# A minibinder for a 4Fe-4S dicluster protein

The target is a 4Fe-4S dicluster domain-containing protein from the Asgard group.

Target sequence: MFKRDRKTIICDAELCTGCEICEFICSITKEGVLQPYHSNIRRIRIEPIVNFAITCQFCKDPPCVGACPEKALEPDEKTGIIRIDENKCDGCGFCIRACPFGAIKLHLKNEKVIICDQCIDEEDGPQCVVLCPKEALEHTTLDAYADKVSKGAVEKLLKAYTEEKTS

Starting minibinder: PHHFSPSERSMTVTIKKRGKLLTPIAEAEPDGHVTLRIYTPKRTYLVRMPKTEENLRLLNRFLSAQIREHADDPDVEELPVRVQ

Structure prediction before any mutation:
């Protein structure tokens, strides 16, 4: 399902507050409107207190592509970004049902599907990442993120040992 | 927390973070629209919308989230609403 060397938008659930700013910023960036339903990122709440945000995961074998009867979805071979042919898309929603992450939405007005494109046309990258107030989002690979998390755990251990020595 | 009410002409929140300065300004226009400008170091976002109950609700949700999420940041400054 995942390619470990592909970039995606990773959310740190310990930092995310569920504020929805990423949804607003995405809709403004992609469509020039203030409407979170038009965002390509989805804030998710898992009871009782977990918040995070998820986008398309740029799958190795994307179920959404296989589910599209009109063949409107084409993955980029390198990045996994799904290109949408709006002339072929009829808004049937099979790709929405097929996505295991719930990362595909139907646009409210033109009724074509919308999917995160990693803000590939933006020089400073995904705006949801840039403008997250808690810095909970990162545009990186799963391998790089896992390495960062492991180093952070070691730093916490070293800090605890240092505080014991000085107290 | 702060709201953009139907009687207010503008609301400004200055959020000063290292490398992530974001200043949203909402202004009511004479023609029955509201303009939201978001200034960042790299660009200005501009959104123009009819001044409807739904759009004001969305706008206040966005602005309130900005204020709330930056409340512990010493560089955050809330400016008074400007009446024109």

All structures here are computed rather than measured, and each reported effect rests on a model's assessment of the predicted interface.

## Helix 1 and the strands

Step 1. How do Leu58Ala and Phe62Met together alter the way the binder recognises the target?

Prediction: Recognition worsens relative to the starting design, which remains the baseline. Both positions lie on binder helix 1. Leu58 touches target Phe24, Leu34 and Pro36, whereas alanine reaches only Leu34. Phe62 rests against target Phe24, Ile25 and Leu34, and methionine keeps only Phe24. Binder Lys17 gains a salt bridge to target Glu135, but poorer coverage of the hydrophobic patch probably outweighs it.

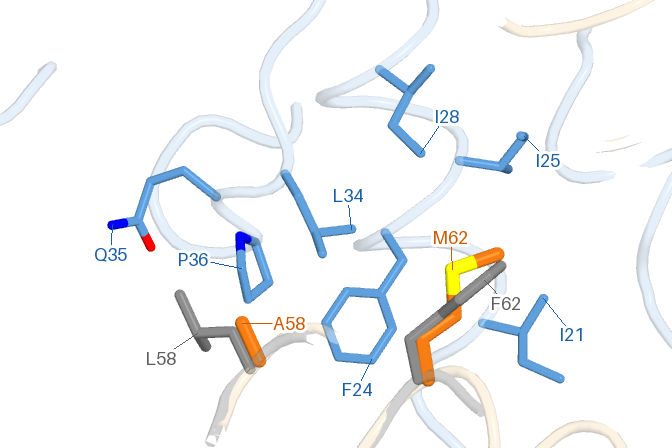
Leu58Ala and Phe62Met near target Phe24, Ile25, Leu34 and Pro36, with old side chains gray, new ones orange and target residues blue. In every panel, a dashed line is a polar contact in that particular model; the discussion ignores those that don't recur across predictions.

Step 2. How is the thermodynamic favourability of binding affected by Arg43Tyr with His70Leu?

Prediction: It drops sharply, and the baseline stands. Arg43, on binder strand 4, forms salt bridges with target Glu122 and Asp124, while uncharged tyrosine offers only a hydrogen bond to Glu122. On helix 1, leucine loses the contact His70 makes with target Pro133. Binder Leu22 and Leu58 also part from target Leu131 and Phe24, respectively. Removing a positive charge beside acidic residues is a plausible cause, though the mutations are not separated.

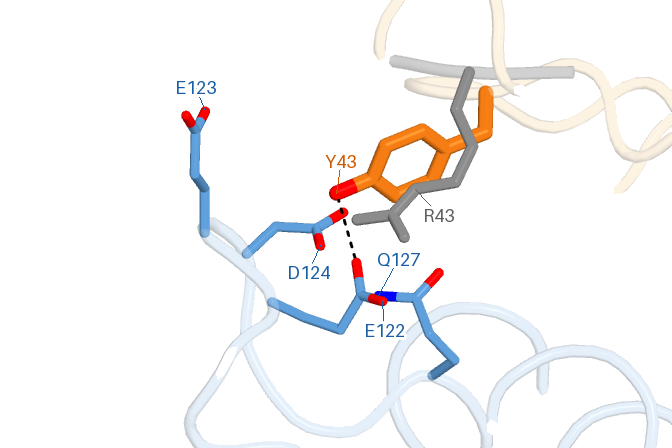
Arg43Tyr beside target Glu122, Glu123, Asp124 and Gln127.

Step 3. Does Leu22Met with Gln66Thr clear the bar of at least equalling the baseline?

Prediction: Yes, it surpasses it and becomes the new baseline. On binder strand 2, position 22 switches from target Leu131 to target Ile21, and binder Leu21 takes up the Leu131 contact. On helix 1, Gln66 lies against target Ile21, which the shorter threonine only grazes. Exchanging a polar neighbour for a nonpolar one may suit that isoleucine, but this step cannot credit either mutation alone.

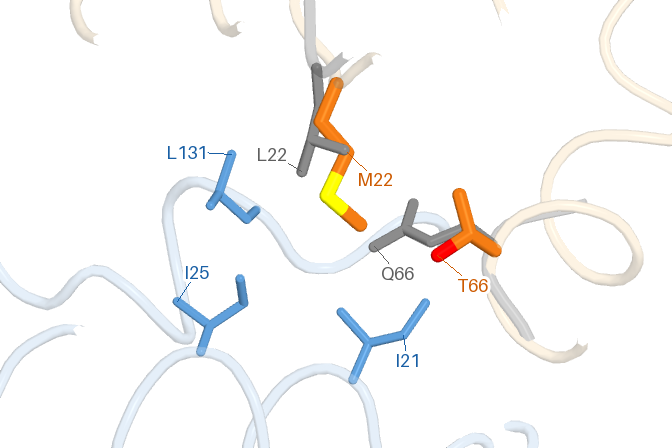
Leu22Met and Gln66Thr around target Ile21, Ile25 and Leu131.

Step 4. Does binding get worse or better with Leu36Lys and Arg61Met?

Prediction: Much worse, most likely, so neither is kept. Leu36, on binder strand 3, touches target Leu34, but lysine finds no lasting partner. On helix 1, methionine preserves Arg61's contact with target Phe24 but cannot form its salt bridge to Glu20. The new contacts of binder Leu21 and Met22 also vanish. Putting a charge by a hydrophobic patch and removing one from an ion pair could both contribute.

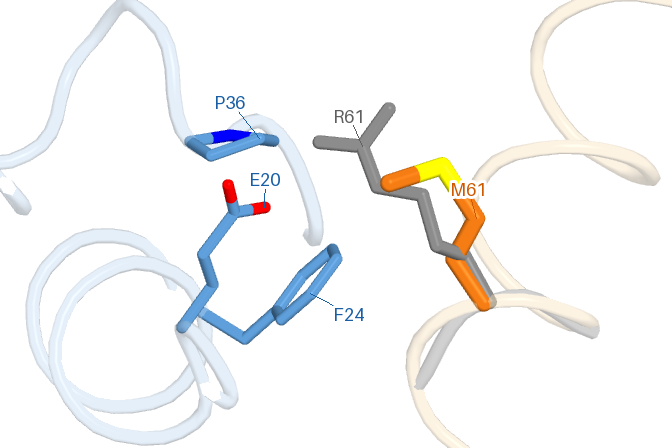
Arg61Met near target Glu20, Phe24 and Pro36.

## Contacts around the target's helices

Step 5. Is the Tyr45Phe variant expected to keep, gain or lose binding?

Prediction: It is likely to keep it, and the baseline retains tyrosine. On binder strand 4, either ring sits against target Ile28 and Leu131. Removing the hydroxyl ends a hydrogen bond to target Gln127, and binder Arg43 also loses its salt bridge to target Asp124. The ring's packing appears to matter more than its hydroxyl.

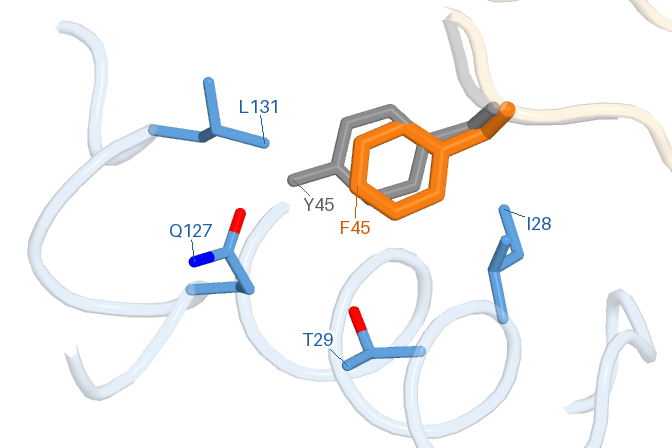
Tyr45Phe among target Ile28, Thr29, Gln127 and Leu131.

Step 6. Could Thr66Val cost the binder some of its grip?

Prediction: No, the grip stays about as before, and threonine remains. Valine, similar in shape but nonpolar, makes fuller contact from helix 1 with target Ile21. Meanwhile binder Met22 moves from that isoleucine to target Leu131, which binder Leu21 leaves. The hydrophobic contacts seem to be redistributed without net benefit.

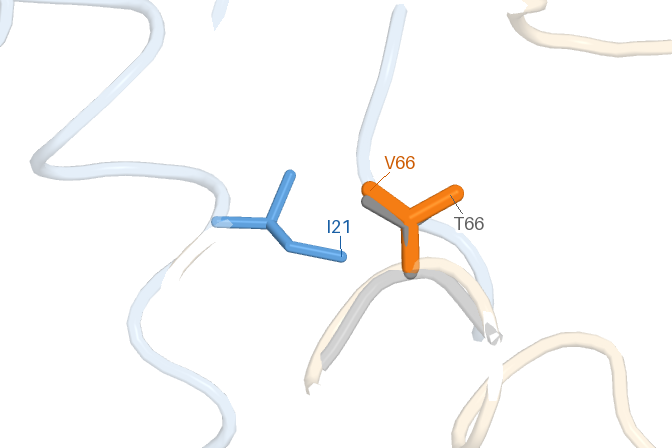
Thr66Val beside target Ile21.

Step 7. How does Leu21Arg alter recognition of the target?

Prediction: Recognition is essentially unchanged, as is the baseline. Leu21, on binder strand 2, touches target Leu131 and Pro133. Arginine keeps Leu131, gives up Pro133, and adds a salt bridge to target Glu135 and a hydrogen bond to the backbone of target Val130. These polar gains may merely offset the lost packing and the cost of shedding water.

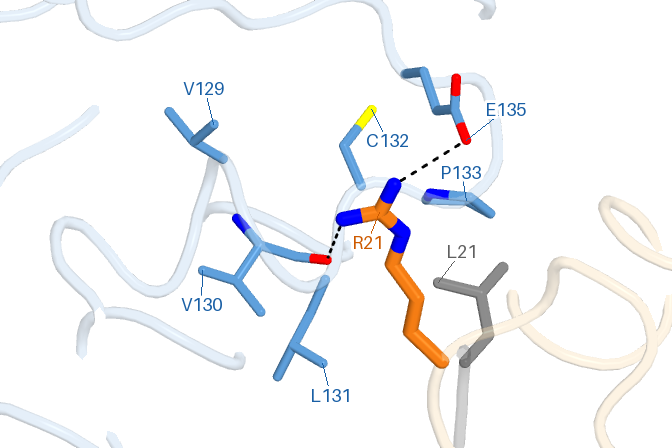
Leu21Arg near target Val130, Leu131, Pro133 and Glu135.

Step 8. What do Arg43Thr and Phe62His do to the favourability of binding?

Prediction: It falls steeply, and both are discarded. The model cannot place this variant reliably, so its contacts are unknown. Threonine on strand 4 lacks the charge and reach that pair Arg43 with target Glu122 and Asp124. Histidine on helix 1 is more polar than Phe62, which lies against target Phe24, Ile25 and Leu34. Either mismatch, or both, could be responsible.

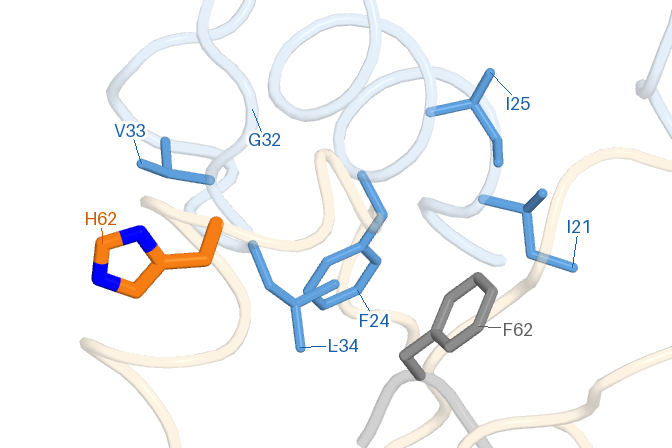
Phe62His, with the variant laid onto the earlier design's pose, near target Ile21, Phe24, Ile25 and Leu34.

## The rim and positions beyond it

Step 9. Is Lys20Phe at least as good as the baseline?

Prediction: Yes, it roughly matches it, without replacing it. At this position on binder strand 2, neither the baseline's lysine nor phenylalanine holds a persistent target contact. The ring apparently has no surface to bury.

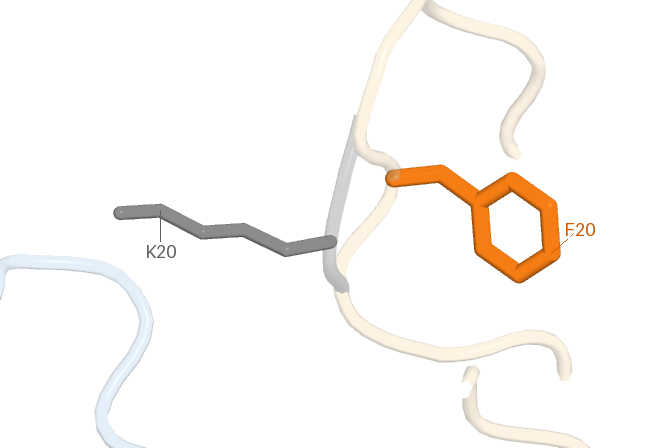
Lys20Phe, with the old binder laid onto the new pose and no target residue close enough to draw.

Step 10. Is binding better or worse with Lys20Arg and His70Ile?

Prediction: Most likely neither, so the baseline holds. Position 20 still has no stable partner, and isoleucine on helix 1 loses His70's faint contact with target Pro133. Binder Lys17 gains a hydrogen bond to that proline's backbone, while binder Met22 leaves target Ile21. Binder Glu69 trades packing on target Thr17 and a backbone hydrogen bond to target Lys134 for a salt bridge with Lys134. These exchanges seem to balance.

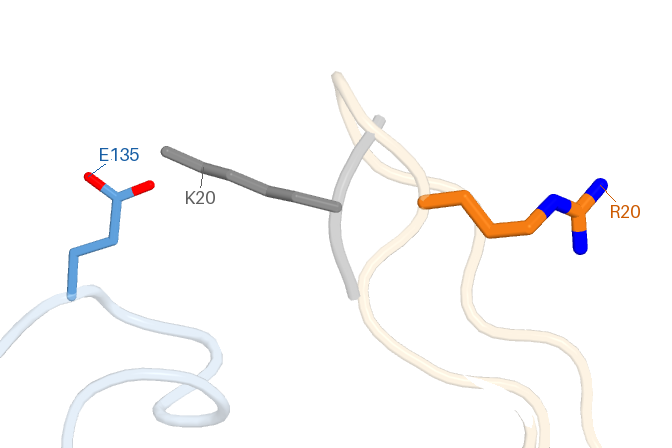
Lys20Arg near target Glu135.

Step 11. Should Pro80Ile keep, gain or lose binding?

Prediction: It is likely to gain binding, and it becomes the baseline. Neither residue at this position on binder strand 5 makes sustained contact with the target. Elsewhere, binder Lys17 and Arg18 gain salt bridges to target Glu135, and Lys17 hydrogen-bonds to the backbone of target Pro133. Binder Leu21 and Thr40 leave target Leu131, and binder Met22 leaves target Ile21.

The effect is presumably indirect. Isoleucine favours strands and has the backbone NH that proline lacks, so it may steady the sheet.

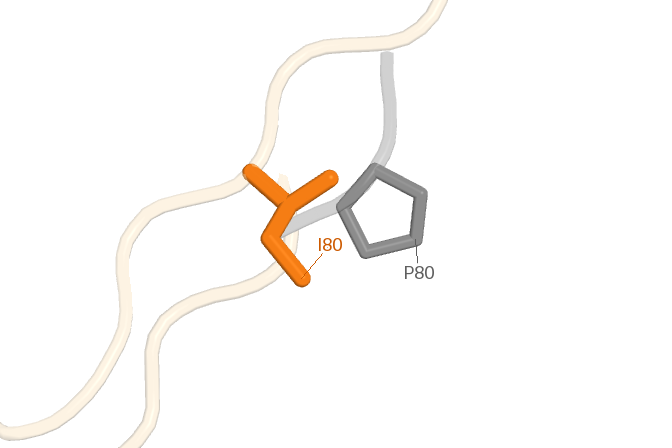
Pro80Ile, with the old binder laid onto the new pose and no target residue close enough to draw.

Step 12. Could Met22Leu loosen the binder's grip?

Prediction: No, the grip is about the same, and methionine stays. Met22 on strand 2 now rests on target Leu131, which leucine only brushes, while binder Tyr45 gains contact with target Ile28. Since this reversal is tolerated, Gln66Thr may explain more of step 3, although the background has since changed.

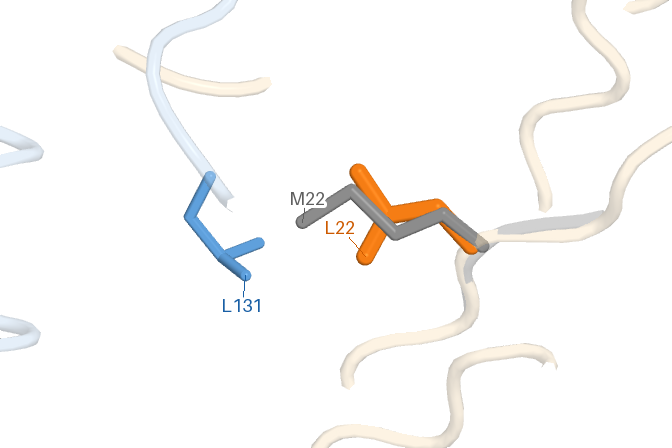
Met22Leu beside target Leu131.

Step 13. What does Glu77Asp do to recognition?

Prediction: Recognition holds level, and the baseline keeps glutamate. This mutation on binder strand 5 shortens the side chain but preserves its charge, and neither version engages the target. Binder Tyr45 gains target Ile28 as binder Met22 loses target Leu131, with no evident net effect.

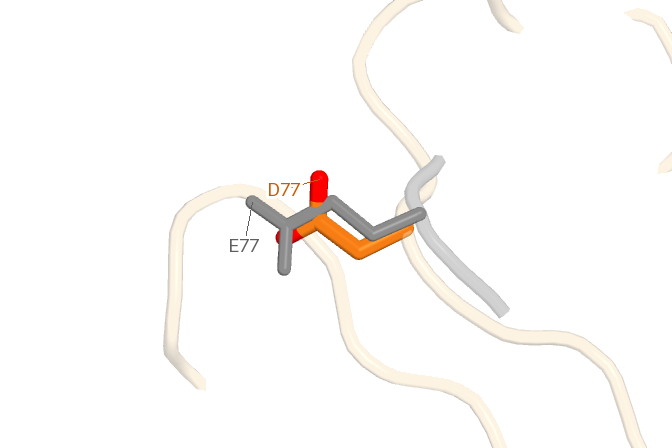
Glu77Asp, with no target residue close enough to draw.

Step 14. How does the favourability of binding respond to Leu46Ile?

Prediction: It is essentially unaffected, so leucine remains. Both isomers on binder strand 4 only skim target Ile28, probably too lightly for their different branching to matter.

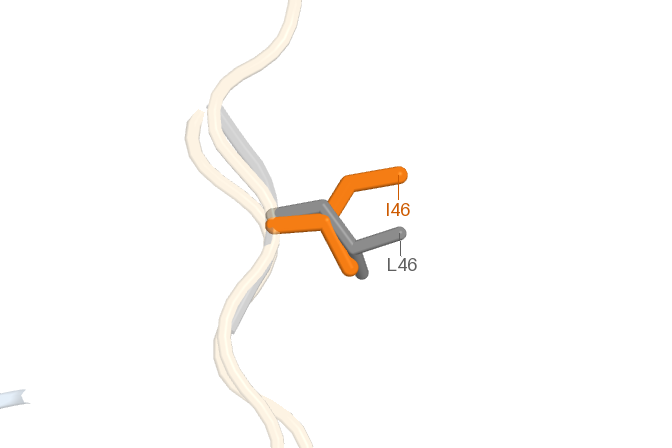
Leu46Ile, with no target residue close enough to draw.

Step 15. Does His70Tyr meet the standard set by the baseline?

Prediction: Yes, it about equals it, and histidine is retained. From helix 1, the larger ring packs against target Pro133, which histidine scarcely reaches. Binder Tyr45 again gains target Ile28 while binder Met22 loses target Leu131. With isoleucine also tolerated in step 10, position 70 looks permissive.

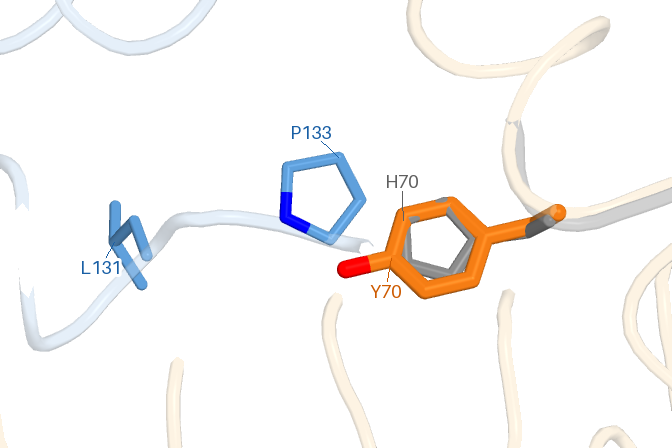
His70Tyr near target Leu131 and Pro133.

## The whole interface

The best design comes from step 11 and carries Leu22Met, Gln66Thr and Pro80Ile. It is predicted to bind far better than the start, with a confidently modelled interface.

Final sequence: PHHFSPSERSMTVTIKKRGKLMTPIAEAEPDGHVTLRIYTPKRTYLVRMPKTEENLRLLNRFLSATIREHADDPDVEELIVRVQ

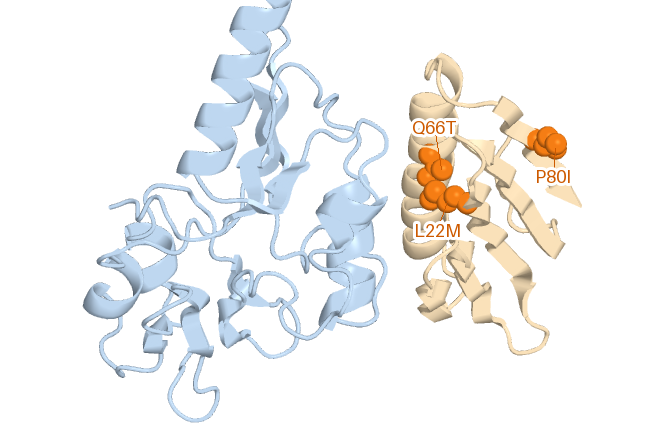
The final complex, with the target pale blue, the binder pale orange and side chains that differ from the start as orange spheres.

The predictions favour broad hydrophobic coverage of target Ile21, Phe24, Ile25, Ile28, Val33, Leu34 and Leu131. The binder supplies it with large nonpolar side chains at Leu58, Leu59 and Phe62 on helix 1, helped by small Ala65, and with Met22, Leu36, Val47, Met49 and an aromatic ring at 45.

Around this patch, they favour complementary charges: binder Arg43 for target Glu122 and Asp124, binder Arg61 for target Glu20, and binder Lys17 and Arg18 for target Glu135. Binder Glu69 adds hydrogen bonds to target Thr17 and Lys134. Threonine or valine suits binder position 66, and isoleucine is preferred to proline at 80, while positions 20, 21, 46, 70 and 77 tolerate the substitutions tried.

The changes to avoid appear to be shrinking the hydrophobic core, making it polar, or removing the charges at binder positions 43 and 61, though all that evidence comes from paired mutations.